Design review of a minibinder against a mycobacterial secreted protein

The target is a secreted protein from Mycobacteriaceae, possibly a single domain of it. Its site consists mostly of loops, with a few strand residues alongside.

Target sequence: MRTLTRLGTCAAAAALLITPTASLTIGTAAAEGGGTTVVFDNYLRRCDFSKVSIAPKVPSPMLGTGSAIVRASGSRAVAEVHLVDGTEPGMHFDVGLIEEPRPSSSTCGPGDPGTAFTGMDLDGAGNGTATVADAIRPGTTGVWVIIERANPNSQNPAEFYTSEFVVPVGS

Starting binder, 63 residues: GLRITVEPEPGVELAPEEREDALRNVREAYEEHGIDHEYMALMLKDPETGSYRWVDFRVRIEQ

Predicted structure:
């Protein structure tokens, strides 16, 4: 009942038609080895991906640059995440993969339905990589990626990166 | 002193600790950065699980 119940339908989906039809993803019609590259920006985003336009100022906006390659692999969405932030060597970040759609009032942190999170530590040069994957739930049409650094003195993140768009992965 | 009130968007119930977190975040934003917007979105995170949501608040800051 566990995994199979959630995954029982995704194999039939040929969901890879939502692999970015940017036919520009040439050779990725099969989705293996292909993917959609997304860059990160510094907008705070709610769990439904809408921008947070009015919030207490976050003291440390995005200080580095990064990207993710997002792909569907069978019944899973997978993000390979890269971050370069030479000003924060050794820093620990949390990386999340969040499935959409979801209501704006929904939760989307570690342990919440339709999310997956992992840690990422920058090396001595400020480079970080991480892979995060989640089972594609029924009704999911896309995923997005968040990188955030916790603030020990606030529930707001000290630093954050969100993908510029929701990457299509299901239909 | 400084009086701060927060009112969540309709339909949202706050646990006591969520209200305290919201008040602390608004106070810190005001005291450290001069931010006094009447409407703010705040992240409410469960400290035990890390689960979080964003909630819109109406905020009043009075001296």

The binder faces the site with its first helix, a loop, and its second and third strands. All structures and binding changes here are computed predictions, not measurements. Each variant is built on and compared with the reference, the best design so far, initially the starting binder.

The first variant changes asparagine 25 to tyrosine, lysine 45 to leucine and tyrosine 52 to asparagine. Asn25 grazes target Ser154 and Asn156, Lys45 contacts target Gln155, and Tyr52 lies against target Cys47, Cys108 and Gly109. Predicted binding is far worse than that of the reference. No reliable bound arrangement emerges, and losing the aromatic ring at 52 is one possible cause.

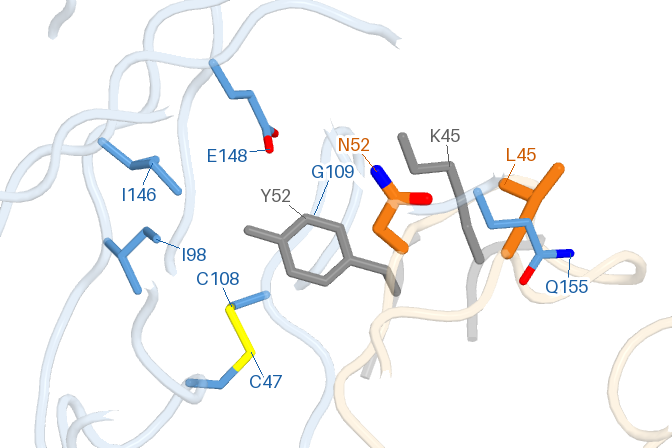
Tyrosine 52 to asparagine and lysine 45 to leucine near target Cys47, Cys108 and Gln155, with old side chains gray, new ones orange and target residues blue. Each close-up shows one of several predicted models, with close polar atoms joined by dashes; a bond that most other predictions lack is treated as absent in the text.

Next come isoleucine 35 to valine, leucine 42 to glutamine and serine 51 to threonine. Ile35 and Leu42 rest on target Pro56, and Ser51 hydrogen-bonds to target Asp112. The computed result is a large loss in affinity. Placement is uncertain, perhaps because the proline has less nonpolar cover.

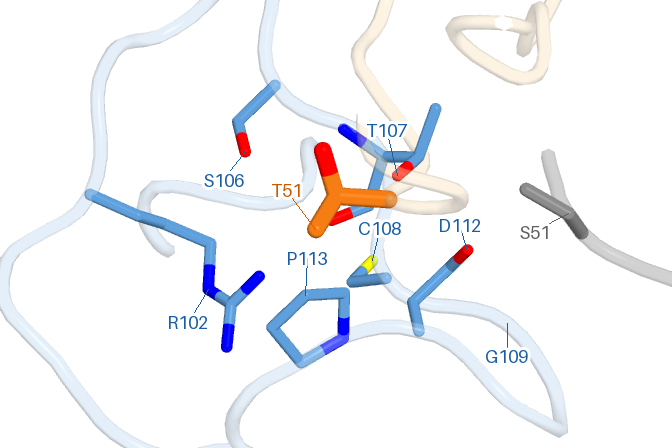
Serine 51 to threonine, overlaid on the reference pose near target Asp112.

Alanine 41 to tyrosine alters a second-strand residue whose backbone hydrogen-bonds to that of target Ile54. With this edit alone, binding is expected to weaken sharply. The binder finds no convincing position, which suggests that a ring cannot fit where the backbones meet.

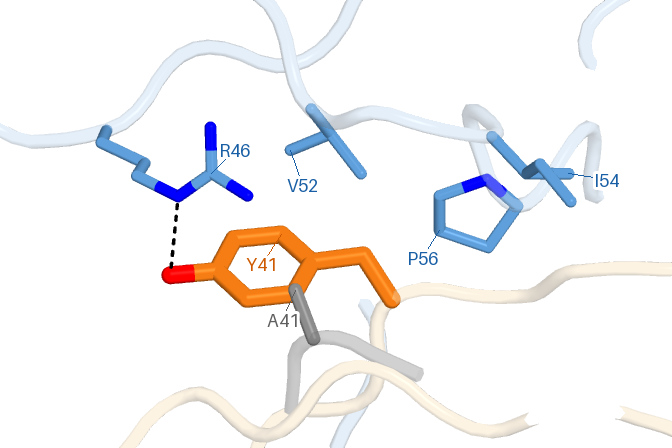
Alanine 41 to tyrosine beside target Arg46, Val52 and Ile54.

Threonine 49 to valine and tyrosine 52 to phenylalanine affect a faint contact with target Pro110 and the packing around target Cys108, respectively. The resulting binder is predicted to be much looser than the reference. Its pose is unresolved, and either lost hydroxyl could matter.

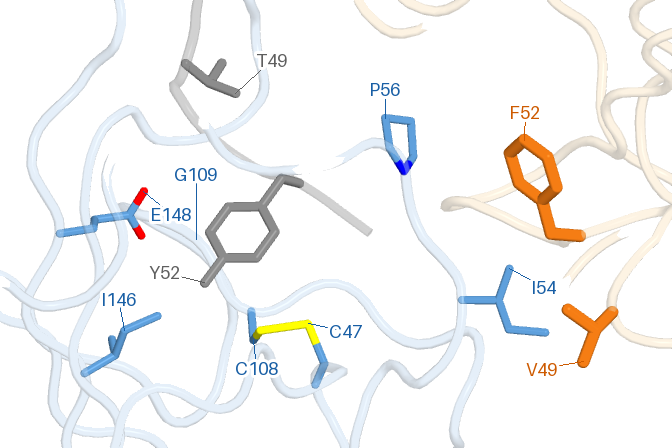
Tyrosine 52 to phenylalanine and threonine 49 to valine, overlaid on the reference pose with target Cys47, Cys108 and Glu148.

Methionine 40 to histidine replaces a side chain lying against target Pro56. Modelled affinity falls steeply. No dependable complex forms, plausibly because a polar ring suits the proline less than a flexible nonpolar chain does.

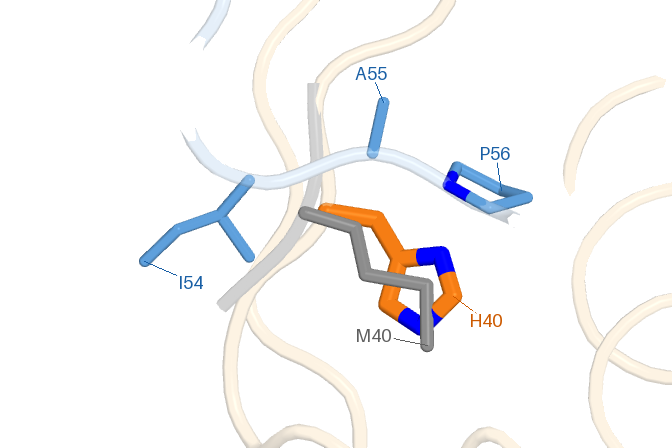
Methionine 40 to histidine, overlaid on the reference pose near target Pro56.

Another variant combines asparagine 25 to glutamine, lysine 45 to histidine and arginine 53 to serine. The first two sit by the target's Gln155 loop, while Arg53 leans on target Thr107. Computed binding is far poorer than the reference's. Without a trustworthy pose, the edits' effects cannot be separated.

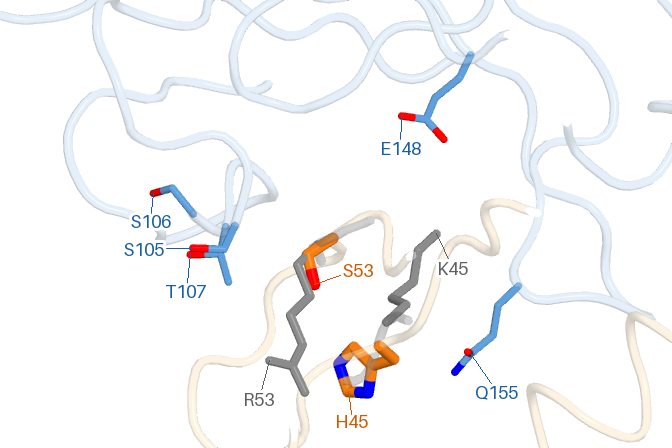
Arginine 53 to serine and lysine 45 to histidine, overlaid on the reference pose near target Thr107 and Gln155.

Asparagine 25 to threonine comes with histidine 37 to isoleucine. Asn25 skims target Ser154 and Asn156, and His37, in a loop, meets target Ile54. The prediction is a large loss in affinity. No reliable contacts are available to explain it.

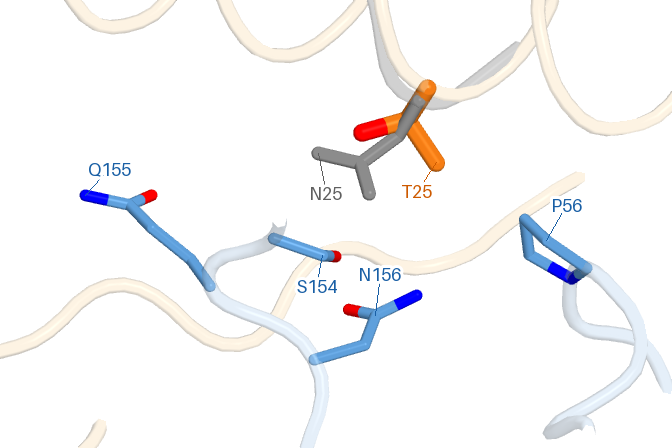
Asparagine 25 to threonine, overlaid on the reference pose near target Ser154, Gln155 and Asn156.

Isoleucine 35 to valine, leucine 44 to methionine and aspartate 56 to arginine follow. Ile35 touches target Pro56 and Lys57, Leu44 brushes target Gln155, and Asp56 forms a salt bridge with target Arg46. Binding is expected to weaken greatly. The pose is uncertain, but placing arginine opposite arginine is a likely liability.

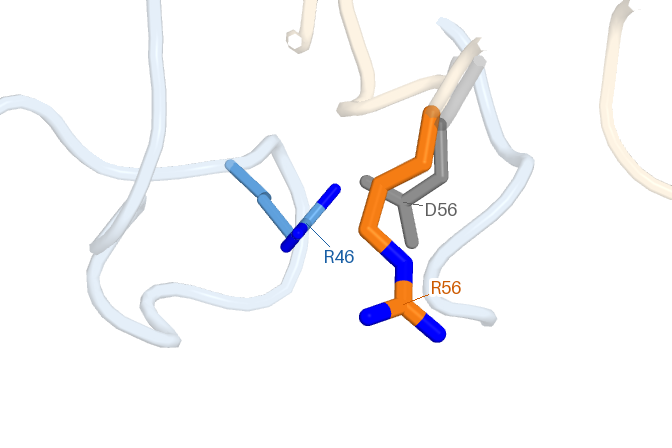
Aspartate 56 to arginine, overlaid on the reference pose beside target Arg46.

The next edits are aspartate 21 to histidine, methionine 40 to isoleucine and leucine 44 to alanine. Helical Asp21 hydrogen-bonds to target Gln155, which Leu44 just reaches, and Met40 covers target Pro56. This binder is modelled as much looser. It has no settled placement, possibly because both patches are disturbed.

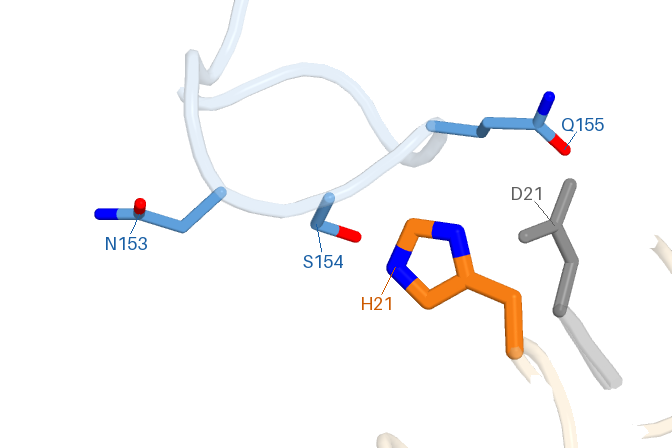
Aspartate 21 to histidine, overlaid on the reference pose near target Gln155.

Alanine 41 to leucine and lysine 45 to methionine change residues whose backbones bond to target Ile54 and Gln155, respectively. Predicted affinity drops sharply. The complex is poorly defined, and crowding at 41 would fit the tyrosine result there.

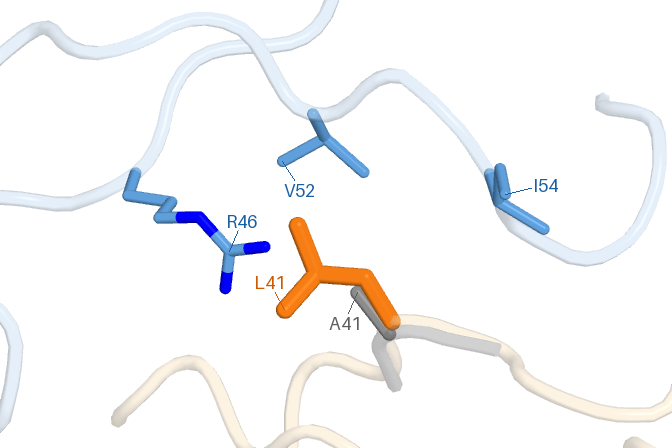
Alanine 41 to leucine, overlaid on the reference pose near target Val52 and Ile54.

Alanine 29 to serine, where the helix meets target Pro56, is paired with lysine 45 to alanine, beside target Gln155. Modelled binding is far worse than the reference's. No clear pose results; added polarity by the proline or the lost lysine side chain could be responsible.

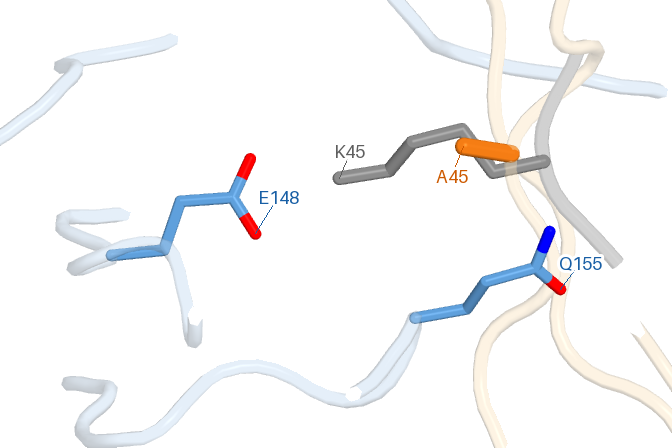
Lysine 45 to alanine near target Glu148 and Gln155.

Histidine 37 to tyrosine and lysine 45 to glutamate replace residues touching target Ile54 and Gln155, respectively. The computed outcome is a large loss in affinity, leaving the starting binder as the reference. Placement is unreliable, though repulsion from target Glu148 is conceivable.

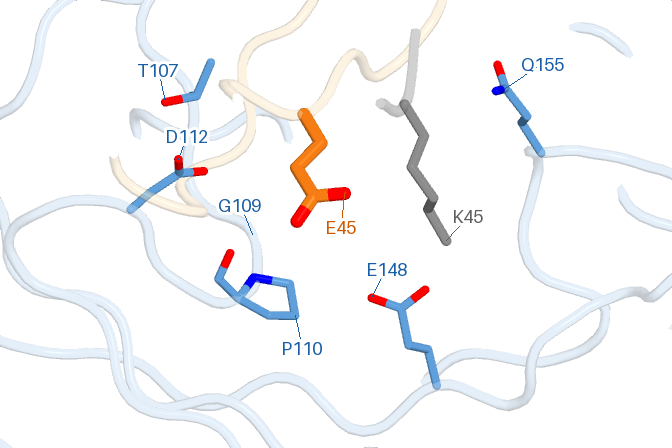
Lysine 45 to glutamate, overlaid on the reference pose near target Asp112, Glu148 and Gln155.

Glutamate 18 to histidine, histidine 37 to leucine and methionine 43 to arginine come together. Glu18 has no steady partner, His37 meets target Ile54, and Met43 rests on target Pro157. Binding is predicted to improve, and this variant becomes the reference. Arg43 forms a salt bridge with target Glu148 and hydrogen-bonds to the backbone of target Gln155, while its own backbone bonds to target Asn156. His18 makes no lasting contact, Leu37 only grazes target Ile54, and binder Arg24 gains a bond to the backbone of target Asn153. The new charge pair is the likeliest contributor, although it is not tested alone.

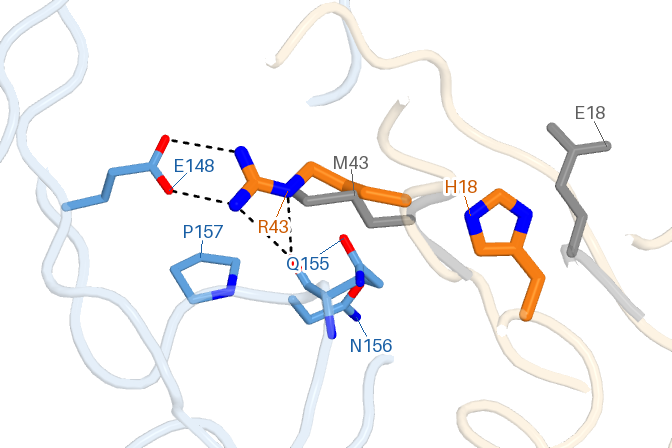
Methionine 43 to arginine and glutamate 18 to histidine, with target Glu148, Gln155 and Pro157.

Glutamate 28 to glutamine changes a helix residue without a steady partner, and alanine 41 to threonine changes the residue paired with target Ile54. The result is a predicted looser binder than the reference. Thr41 touches target Val52 and bonds through its backbone to target Asn156, but the Ile54 pairing disappears, as does packing between binder Arg43 and target Pro157. A branched side chain may displace the strand.

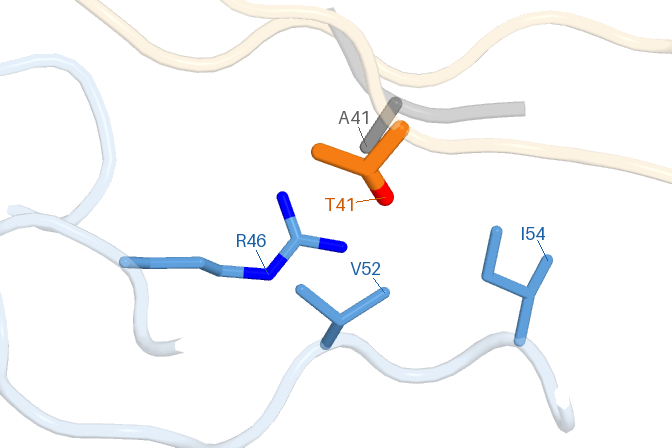
Alanine 41 to threonine beside target Arg46, Val52 and Ile54.

Histidine 33 to glutamate alters a helix residue that touches target Lys57 in the starting binder but has no steady contact in the reference. Computed affinity rises, and the edit is carried forward. Glu33 has no steady partner either, so contacts do not explain the gain. Longer-range attraction to the lysine is possible.

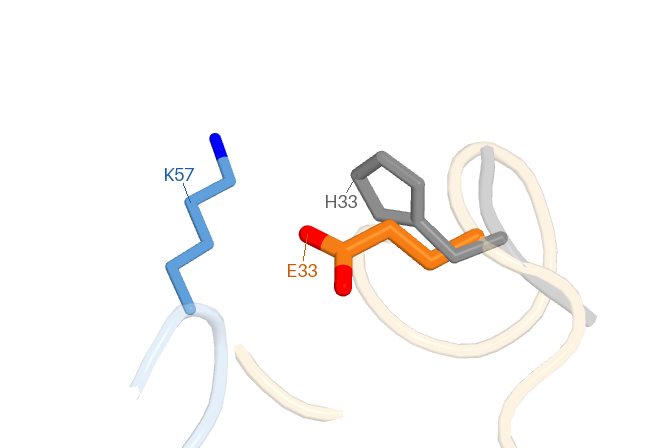
Histidine 33 to glutamate near target Lys57.

Arginine 24 to glutamate, alanine 41 to asparagine and lysine 45 to arginine replace residues hydrogen-bonded to target Asn153, Ile54 and Gln155, respectively. Predicted binding is worse than that of the reference, which stays. Arg45 keeps its backbone bond, but Glu24 loses its contact. Asn41 touches target Arg46 and Val52 and bonds to target Ser53, giving up the Ile54 pairing. The new contacts apparently do not repay the losses.

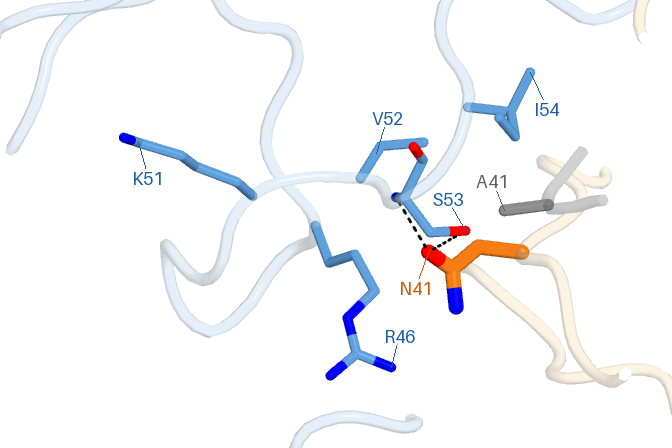
Alanine 41 to asparagine among target Arg46, Val52, Ser53 and Ile54.

Histidine 18 to glutamate restores a starting residue and accompanies asparagine 25 to glutamine. In the reference, His18 brushes target Gln155 and Asn25 lies against target Pro56. The prediction is a large gain in affinity, and both edits are kept. Gln25 settles against target Gln155, while Glu18 has no steady contact. Binder Ile35 now meets target Pro56 and binder Arg53 engages target Ser105, although Arg43 loses its bond to target Asn156. Glutamine's extra reach may help seat the binder, but it is not isolated here and also appears in an earlier, much poorer variant.

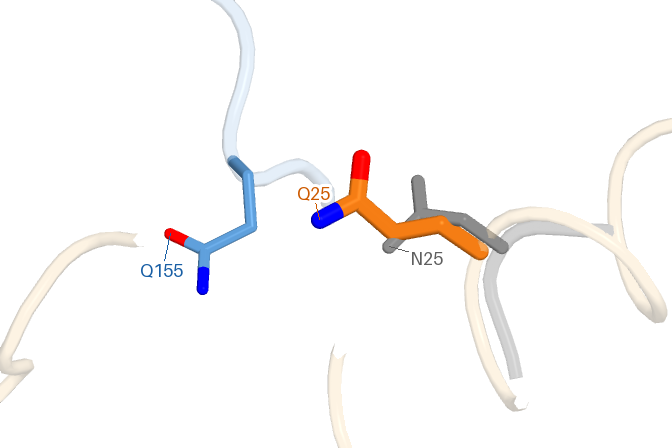
Asparagine 25 to glutamine beside target Gln155, with the old binder overlaid on the new pose.

This variant is the best overall, with a confidently modelled interface and far better predicted binding than the start. It carries Gln25, Glu33, Leu37 and Arg43 in place of the starting residues.

Final binder: GLRITVEPEPGVELAPEEREDALRQVREAYEEEGIDLEYMALRLKDPETGSYRWVDFRVRIEQ

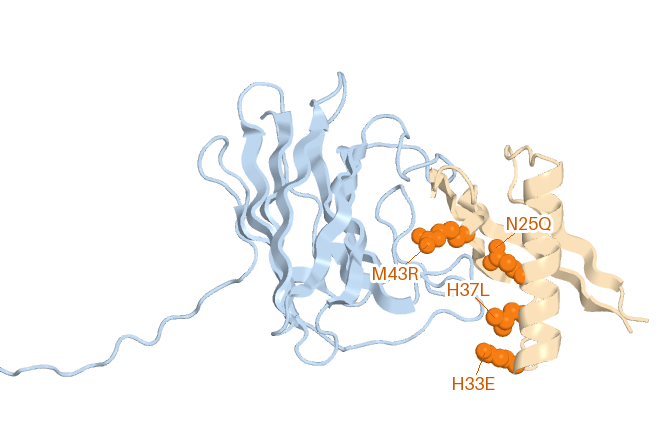
The final complex, with the target pale blue, the binder pale orange and side chains that differ from the start as orange spheres.

The predictions favor nonpolar cover for target Pro56, supplied by binder Ala29, Ile35, Met40 and Leu42, and a small residue at 41 that preserves backbone pairing with target Ile54. On the third strand, the best design keeps aromatic Tyr52 against target Cys47 and Cys108, and Trp54 against target Leu44, Arg46 and Val52.

Around these, they favor complementary charges: binder Arg43 opposite target Glu148, Asp56 opposite target Arg46, and Glu32 opposite target Lys57, with Glu33 nearby. Polar binder residues complete the interface, with Asp21, Gln25 and the Lys45 backbone at target Gln155, Ser51 at target Asp112, and Arg53 at target Ser105.

The clearest things to avoid, on single-edit predictions, are a bulky residue at binder position 41 and histidine at 40. Replacing binder Lys45 or Tyr52, or reversing the charge at 56, also accompanies predicted losses, though always alongside other edits.